Design review of a minibinder against a halobacterial SRPBCC family protein

The binder covers a mostly helical surface of an SRPBCC family protein from Halobacteria. On one side, an acidic helix end runs into a proline-bearing loop, with a short polar loop nearby. On the other, a longer helix presents arginines among hydrophobic and acidic side chains, next to a hydrophobic loop. All structures and binding effects described here were computed, and none was measured.

The target sequence: MADDIAGPVGPVDYPVLRQIRDLLLEEEPLVESTAFDDPVNPTELIVEFSSESDSPGRMEITWWKRGAYRYHYTESGGVDFRFDNHPKDGAPNAHFHPPPNAGPAEPSFLAGVTQPQIVTRAVITRWRRALIEGQGLESLNSDTDQ

The starting design, a three-helix minibinder of 65 residues: MRKRELLLFYKRFNREKRKFLRRKKKRGLSPKEFIKLFYKFFSELRKAGFTNDEFFNFQFELEKQ

Structure prediction before any mutation:
């Protein structure tokens, strides 16, 4: 039926999560550390970021075999946003939940992007930009092809 | 001409980031030092007549290939 419980996402894609971990450690200067949530049956990659403050940011990343993903960023100082891709009734496949409280879904600027490396670099670039621009949180999901 | 200049900025950004990452492994990282490099880079980009959005979009499209 259309309600398949395993759904269109499939199981967690651990090799892709390892690839994302390695990419972040190799390319993003502000990554402090990474870990998986469970060393035996991992479901999330946990990324801790360096901070000038006592409220460092953290990103939880999951990727599934059929291309669904979730990038969830939080700070104890009140920033909470998410980039998702997976099926929902009537919702876009790729969507963004804006800060400060991972609000209602919006269409994601990542719509149509399927490669884990590209999605990861794009999310991280938007996050890094938000650290230093006065309107950075408002630009996390901006579609500025123009 | 404009895309060629953006490509040169893109290559420069990646080169500086890699250099910073090597120093981080040797001495530890101050996030302040990397943020200063990021600010300096985008200041120079704007002086050359590009917006941050133009660079970001160029980077995104290039890396998708």

Round 1 made the replacement F20L in the binder's first helix, where the phenylalanine rested on target P29. The variant scored far below the starting design. It could not be placed on the target with confidence, so its contacts were unknown, but the starting interface may have depended on the broad contact between an aromatic ring and proline.

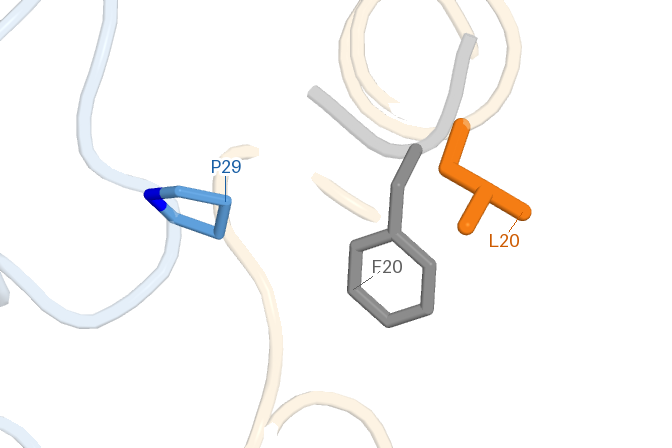
F20L beside target P29, with the variant laid onto the earlier design's pose, the old side chain in gray, the new one in orange and the target in blue. Only one of the repeated predictions is pictured each time, with dashes for its possible hydrogen bonds; the discussion ignores those that don't recur across predictions.

Round 2 combined L21H and F60I. Binder L21 lay against target E27 and P29, while F60, in the third helix, met target F109, L110 and A122. Predicted binding was far weaker, and no reliable pose emerged. A more polar residue at one hydrophobic contact and a smaller, branched one at another could each have cost packing, and their effects could not be separated.

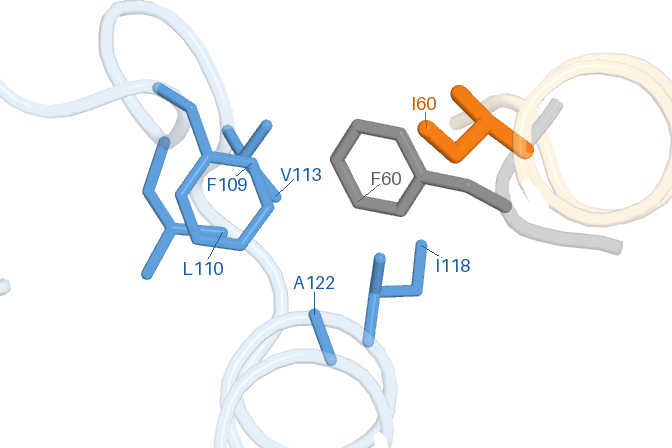
F60I overlaid on the earlier pose, among target F109, L110, V113, I118 and A122.

Round 3 tried K25R at a first-helix position with no lasting target contact. Computed binding was about the same, and the replacement was not kept. The arginine formed a hydrogen bond to the backbone of target E26, while binder K17 lost its bond to the backbone of E27, so gain and loss may have cancelled.

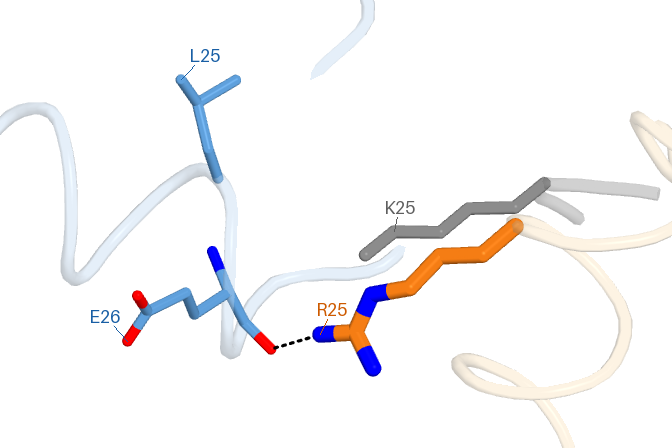
K25R near target L25 and E26.

Round 4 paired P31K with N57D. Binder P31, in the second helix, touched target S50, and N57, in the third, touched target T144. The pair was predicted to bind worse than the starting design, and its placement was uncertain. Losing proline may have loosened the start of the helix, or the aspartate may have been repelled by nearby target D145.

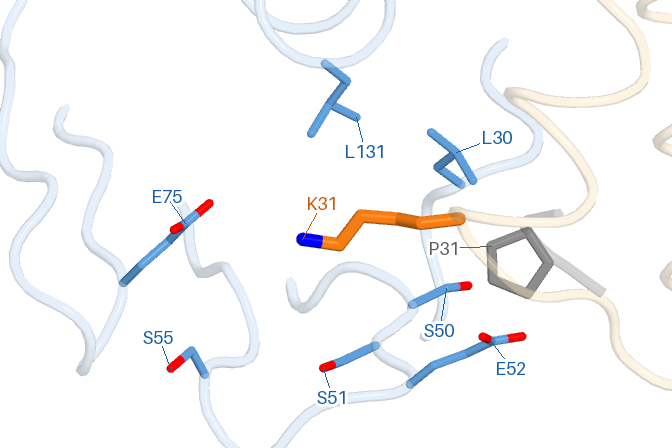
P31K with target L30, S50, S51, E52 and neighboring residues.

Round 5 brought together L21A, L29G and P31M. Binder L21 contacted target E27 and P29, loop residue L29 had no steady partner on the target, and P31 met target S50. Predicted affinity decreased sharply, with no dependable pose. Adding glycine and removing proline so close together could have made the turn between the helices too flexible, although no single replacement could be blamed.

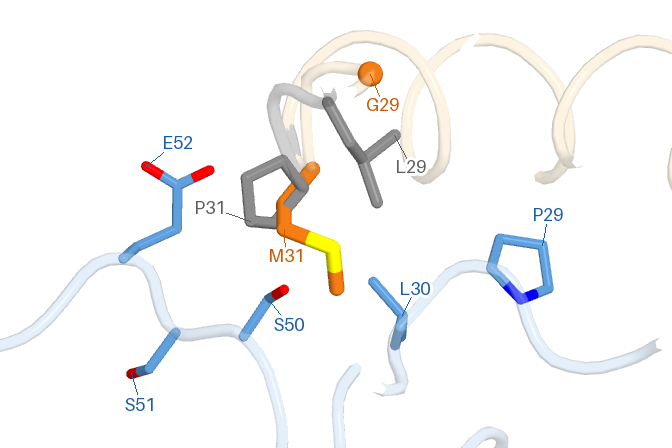
P31M and L29G laid onto the earlier pose, near target P29, L30, S50, S51 and E52.

Round 6 tested I35Y in the second helix, where the isoleucine only grazed target I132. Computed binding went down steeply, and the complex could not be modelled with confidence. So slight a contact did not explain the loss. The larger ring may have crowded the interface or disturbed the binder's own packing.

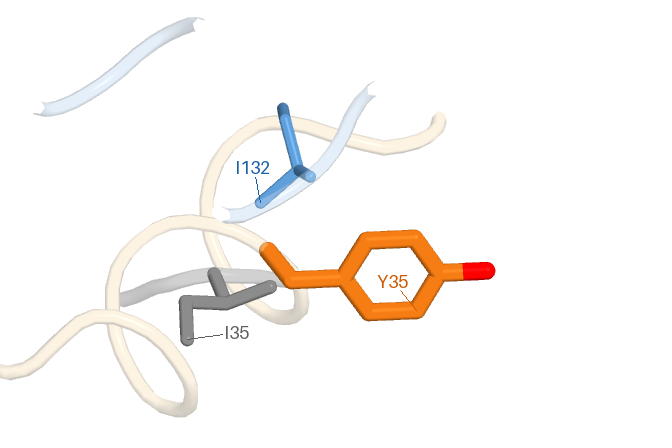
I35Y superimposed on the earlier pose beside target I132.

In round 7, D53Q replaced a third-helix aspartate that formed a salt bridge with target R129. The variant scored about level with the starting design and was set aside. Glutamine hydrogen-bonded to R129 and lay along it, and binder N52 gained packing against target E133. A neutral polar partner could apparently stand in for the charge here.

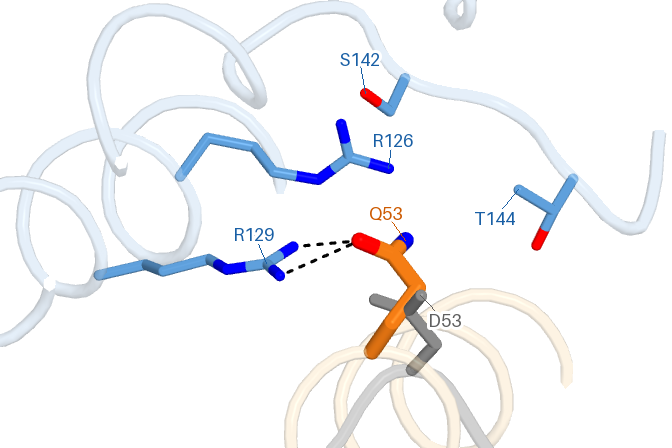
D53Q with target R126, R129, S142 and T144.

Round 8 made F34Y and N52H. Binder F34 reached from the second helix to target P29, L30 and R128, and N52 hydrogen-bonded to target E133. The variant was predicted to bind far worse and had no trustworthy pose. Burying a hydroxyl without a partner at position 34 was one plausible cost, and disrupting the bond to E133 was another.

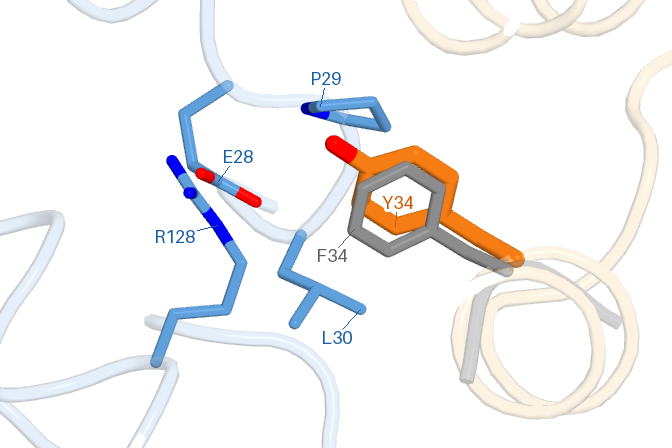
F34Y among target E28, P29, L30 and R128.

Round 9 combined K24Q with L29V. Binder K24 donated hydrogen bonds to the backbone of target P29 and V31, whereas binder L29 made no persistent contact. The pair scored far below the starting design, and its position on the target was unresolved. Glutamine may have lacked the reach and charge to hold those carbonyls, or the branched valine may have reshaped the binder's loop.

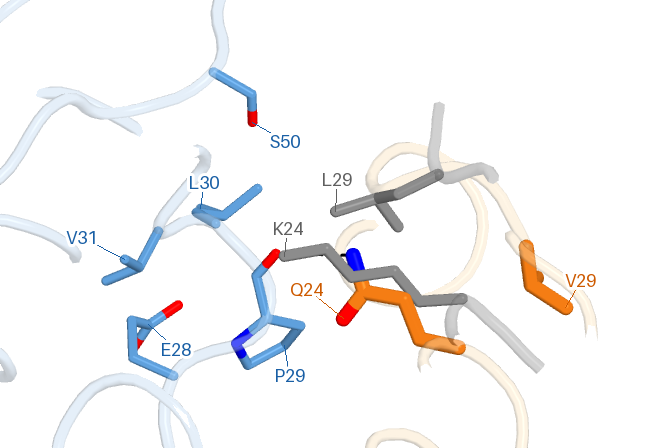
K24Q and L29V with target E28, P29, L30, V31 and S50.

Round 10 introduced K17L and F38Y. Binder K17 lay against target E27 and P29 and hydrogen-bonded to the E27 backbone, with its positive charge close to target R128. Binder F38 rested on target R128 and I132. Predicted binding was far stronger, and this became the best design so far.

L17 kept the contact with P29. Y38 retained the old ring's partners and added packing and a hydrogen bond to target E133, while binder F34 gained contact with I132. Relief of charge repulsion and a well-placed hydroxyl were both likely contributors, though neither was tested alone.

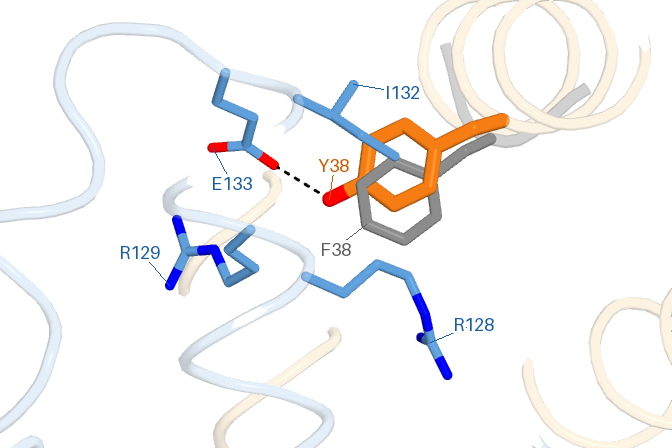
F38Y beside target R128, R129, I132 and E133.

Round 11 added F13M and F34M to that design. Binder F13 just brushed target R128, while F34 now touched target P29, L30, R128 and I132. Computed binding went far down, leaving no credible pose. Flexible methionine may have filled the space at position 34 less well than a flat ring, although F13 could also have mattered to the binder's fold.

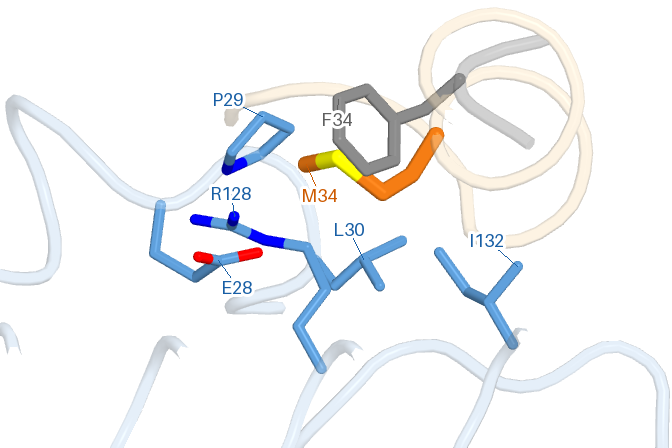
F34M laid onto the earlier pose, with target E28, P29, L30, R128 and I132.

Round 12 returned to the binder phenylalanine on target P29 with F20E. The variant scored below the best design so far. Glutamate still touched P29, and binder L21 and K24 gained contacts with target E26 and P29, respectively. These additions evidently did not compensate, perhaps because a carboxylate was poorly suited to a nonpolar ring in an acidic stretch.

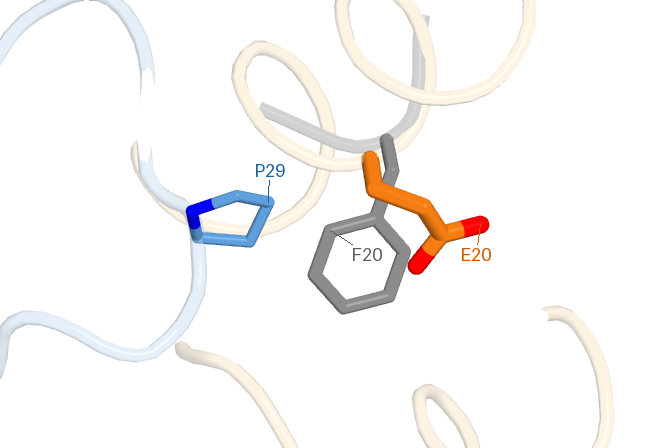
F20E against target P29.

Round 13 paired F34K with F56M. Binder F34 sat among target P29, L30, R128 and I132, and F56 lay on target T125 and R129. Predicted affinity decreased greatly, and no bound arrangement was convincing. Lysine would have put a positive charge in a largely hydrophobic site beside R128, a likely penalty, though losing the ring at position 56 may also have contributed.

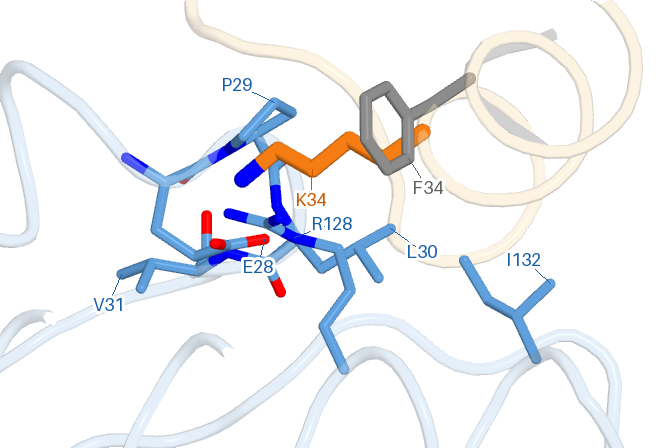
F34K overlaid on the earlier pose, among target E28, P29, L30, V31, R128 and I132.

Round 14 tested L21A alone, shortening the binder leucine that touched target E27 and P29. Computed binding went up, and the replacement joined K17L and F38Y in the best design so far. Alanine still met E27, as binder R18 now did too, and binder K24 gained a salt bridge with target E32 and a hydrogen bond to S50. The smaller side chain probably let the first helix settle differently. This suggested that the loss in round 5 came from the accompanying replacements or the earlier background.

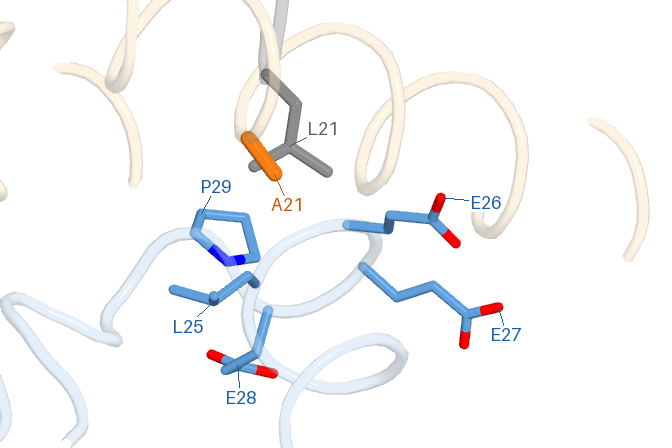
L21A beside target L25, E26, E27, E28 and P29.

Round 15 made F56D and E63M in the third helix. Binder F56 covered target T125 and R129, while E63 made only glancing contact with target I118 and R121. Predicted binding was weaker than for the best design so far. D56 formed a salt bridge with R129 and M63 packed against target R121 and A122, but binder F34 lost contact with I132. The new charge pair may have been worth less than the aromatic packing it displaced.

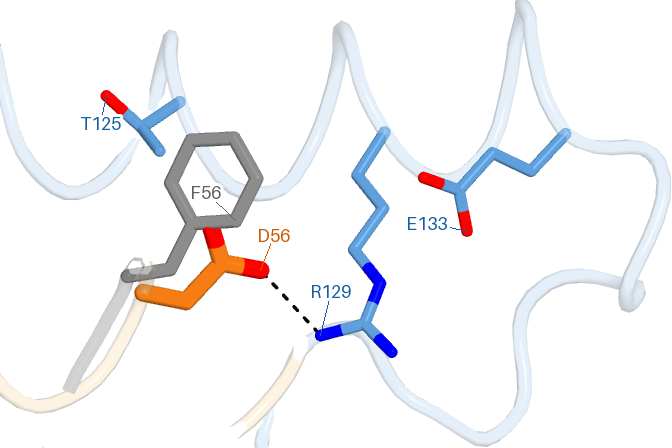
F56D with target T125, R129 and E133.

Round 16 combined E63W and K64Q. Binder E63 scarcely reached target I118 and R121, and K64 touched target V113. The variant was predicted to bind better, and both replacements were carried forward. Tryptophan spread across target I118, R121 and A122, and glutamine also met I118. The broad indole plausibly covered this patch better than glutamate had, but the gain belonged to the pair.

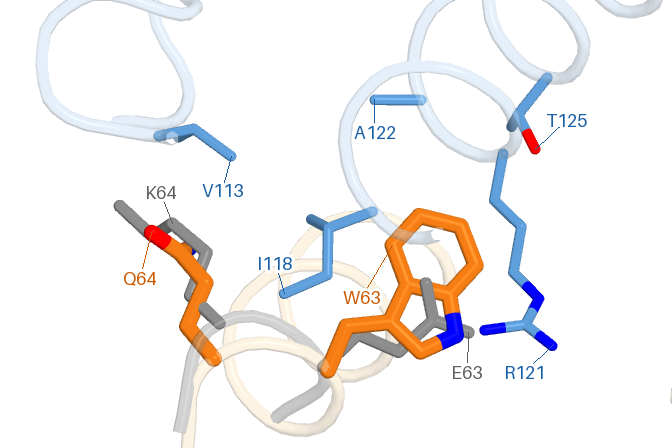
E63W and K64Q with target V113, I118, R121, A122 and T125.

Round 17 combined F20L, K25R and N57D. Binder F20 rested on target P29, K25 lightly touched target L25, and N57 met target T144. Predicted affinity increased over the best design so far, and all three were kept. L20 stayed on P29, R25 still only skimmed L25, and D57 had no steady target contact. Binder A21 gained packing against target E26 and P29, and K24 against E32, while binder R22 lost a salt bridge with E26.

The contacts of the replaced residues did not explain the gain, and each replacement had earlier appeared in a neutral or losing round. With alanine at position 21, the smaller L20 may have allowed a closer fit. At the least, the large penalty for F20L in round 1 depended on the surrounding sequence.

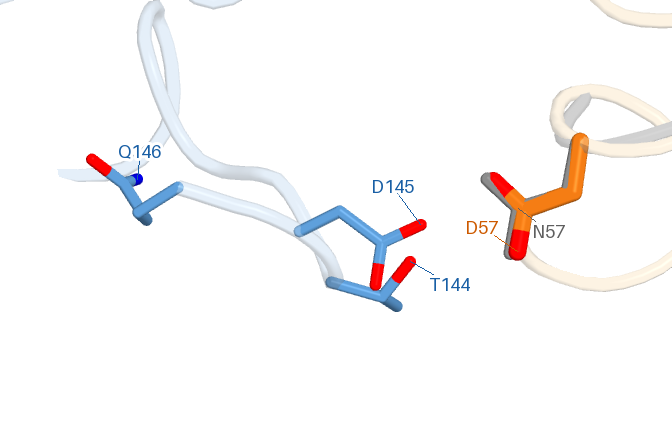
N57D near target T144, D145 and Q146.

The best design overall came from round 17 and carried K17L, F20L, L21A, K25R, F38Y, N57D, E63W and K64Q. It scored far above the starting design, and its interface was predicted with confidence.

Its sequence: MRKRELLLFYKRFNRELRKLARRKRKRGLSPKEFIKLYYKFFSELRKAGFTNDEFFDFQFELWQQ

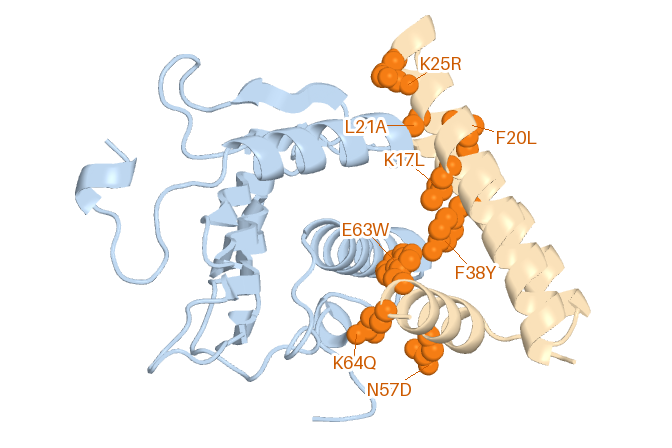
The whole final complex, with the target in pale blue, the binder in pale orange and the side chains that differ from the start as orange spheres.

Around target P29, the predictions favored nonpolar side chains on the binder's first helix: leucine at 17, a small alanine at 21, and phenylalanine or leucine at 20, depending on the rest of the sequence. Binder K24 supplied the polar links to target E32 and S50. On the second helix, the favored design kept P31 against the target's S50 to E52 loop, F34 between the P29 loop and the R128 helix, and I35 and Y39 on target I132. Tyrosine at 38 both packed there and bonded to target E133.

On the third helix, the predictions favored polar partners for target E133 and R129, namely N52 and either aspartate or glutamine at 53. Beyond these ran a row of aromatics: F56 on target T125 and R129, F60 on F109, L110 and A122, and W63 on I118, R121 and A122. Single replacements argued against glutamate at binder position 20 and tyrosine at 35. Combined ones argued, less directly, against a positive charge near target R128 and against replacing binder K24, P31, F34, F56 or F60.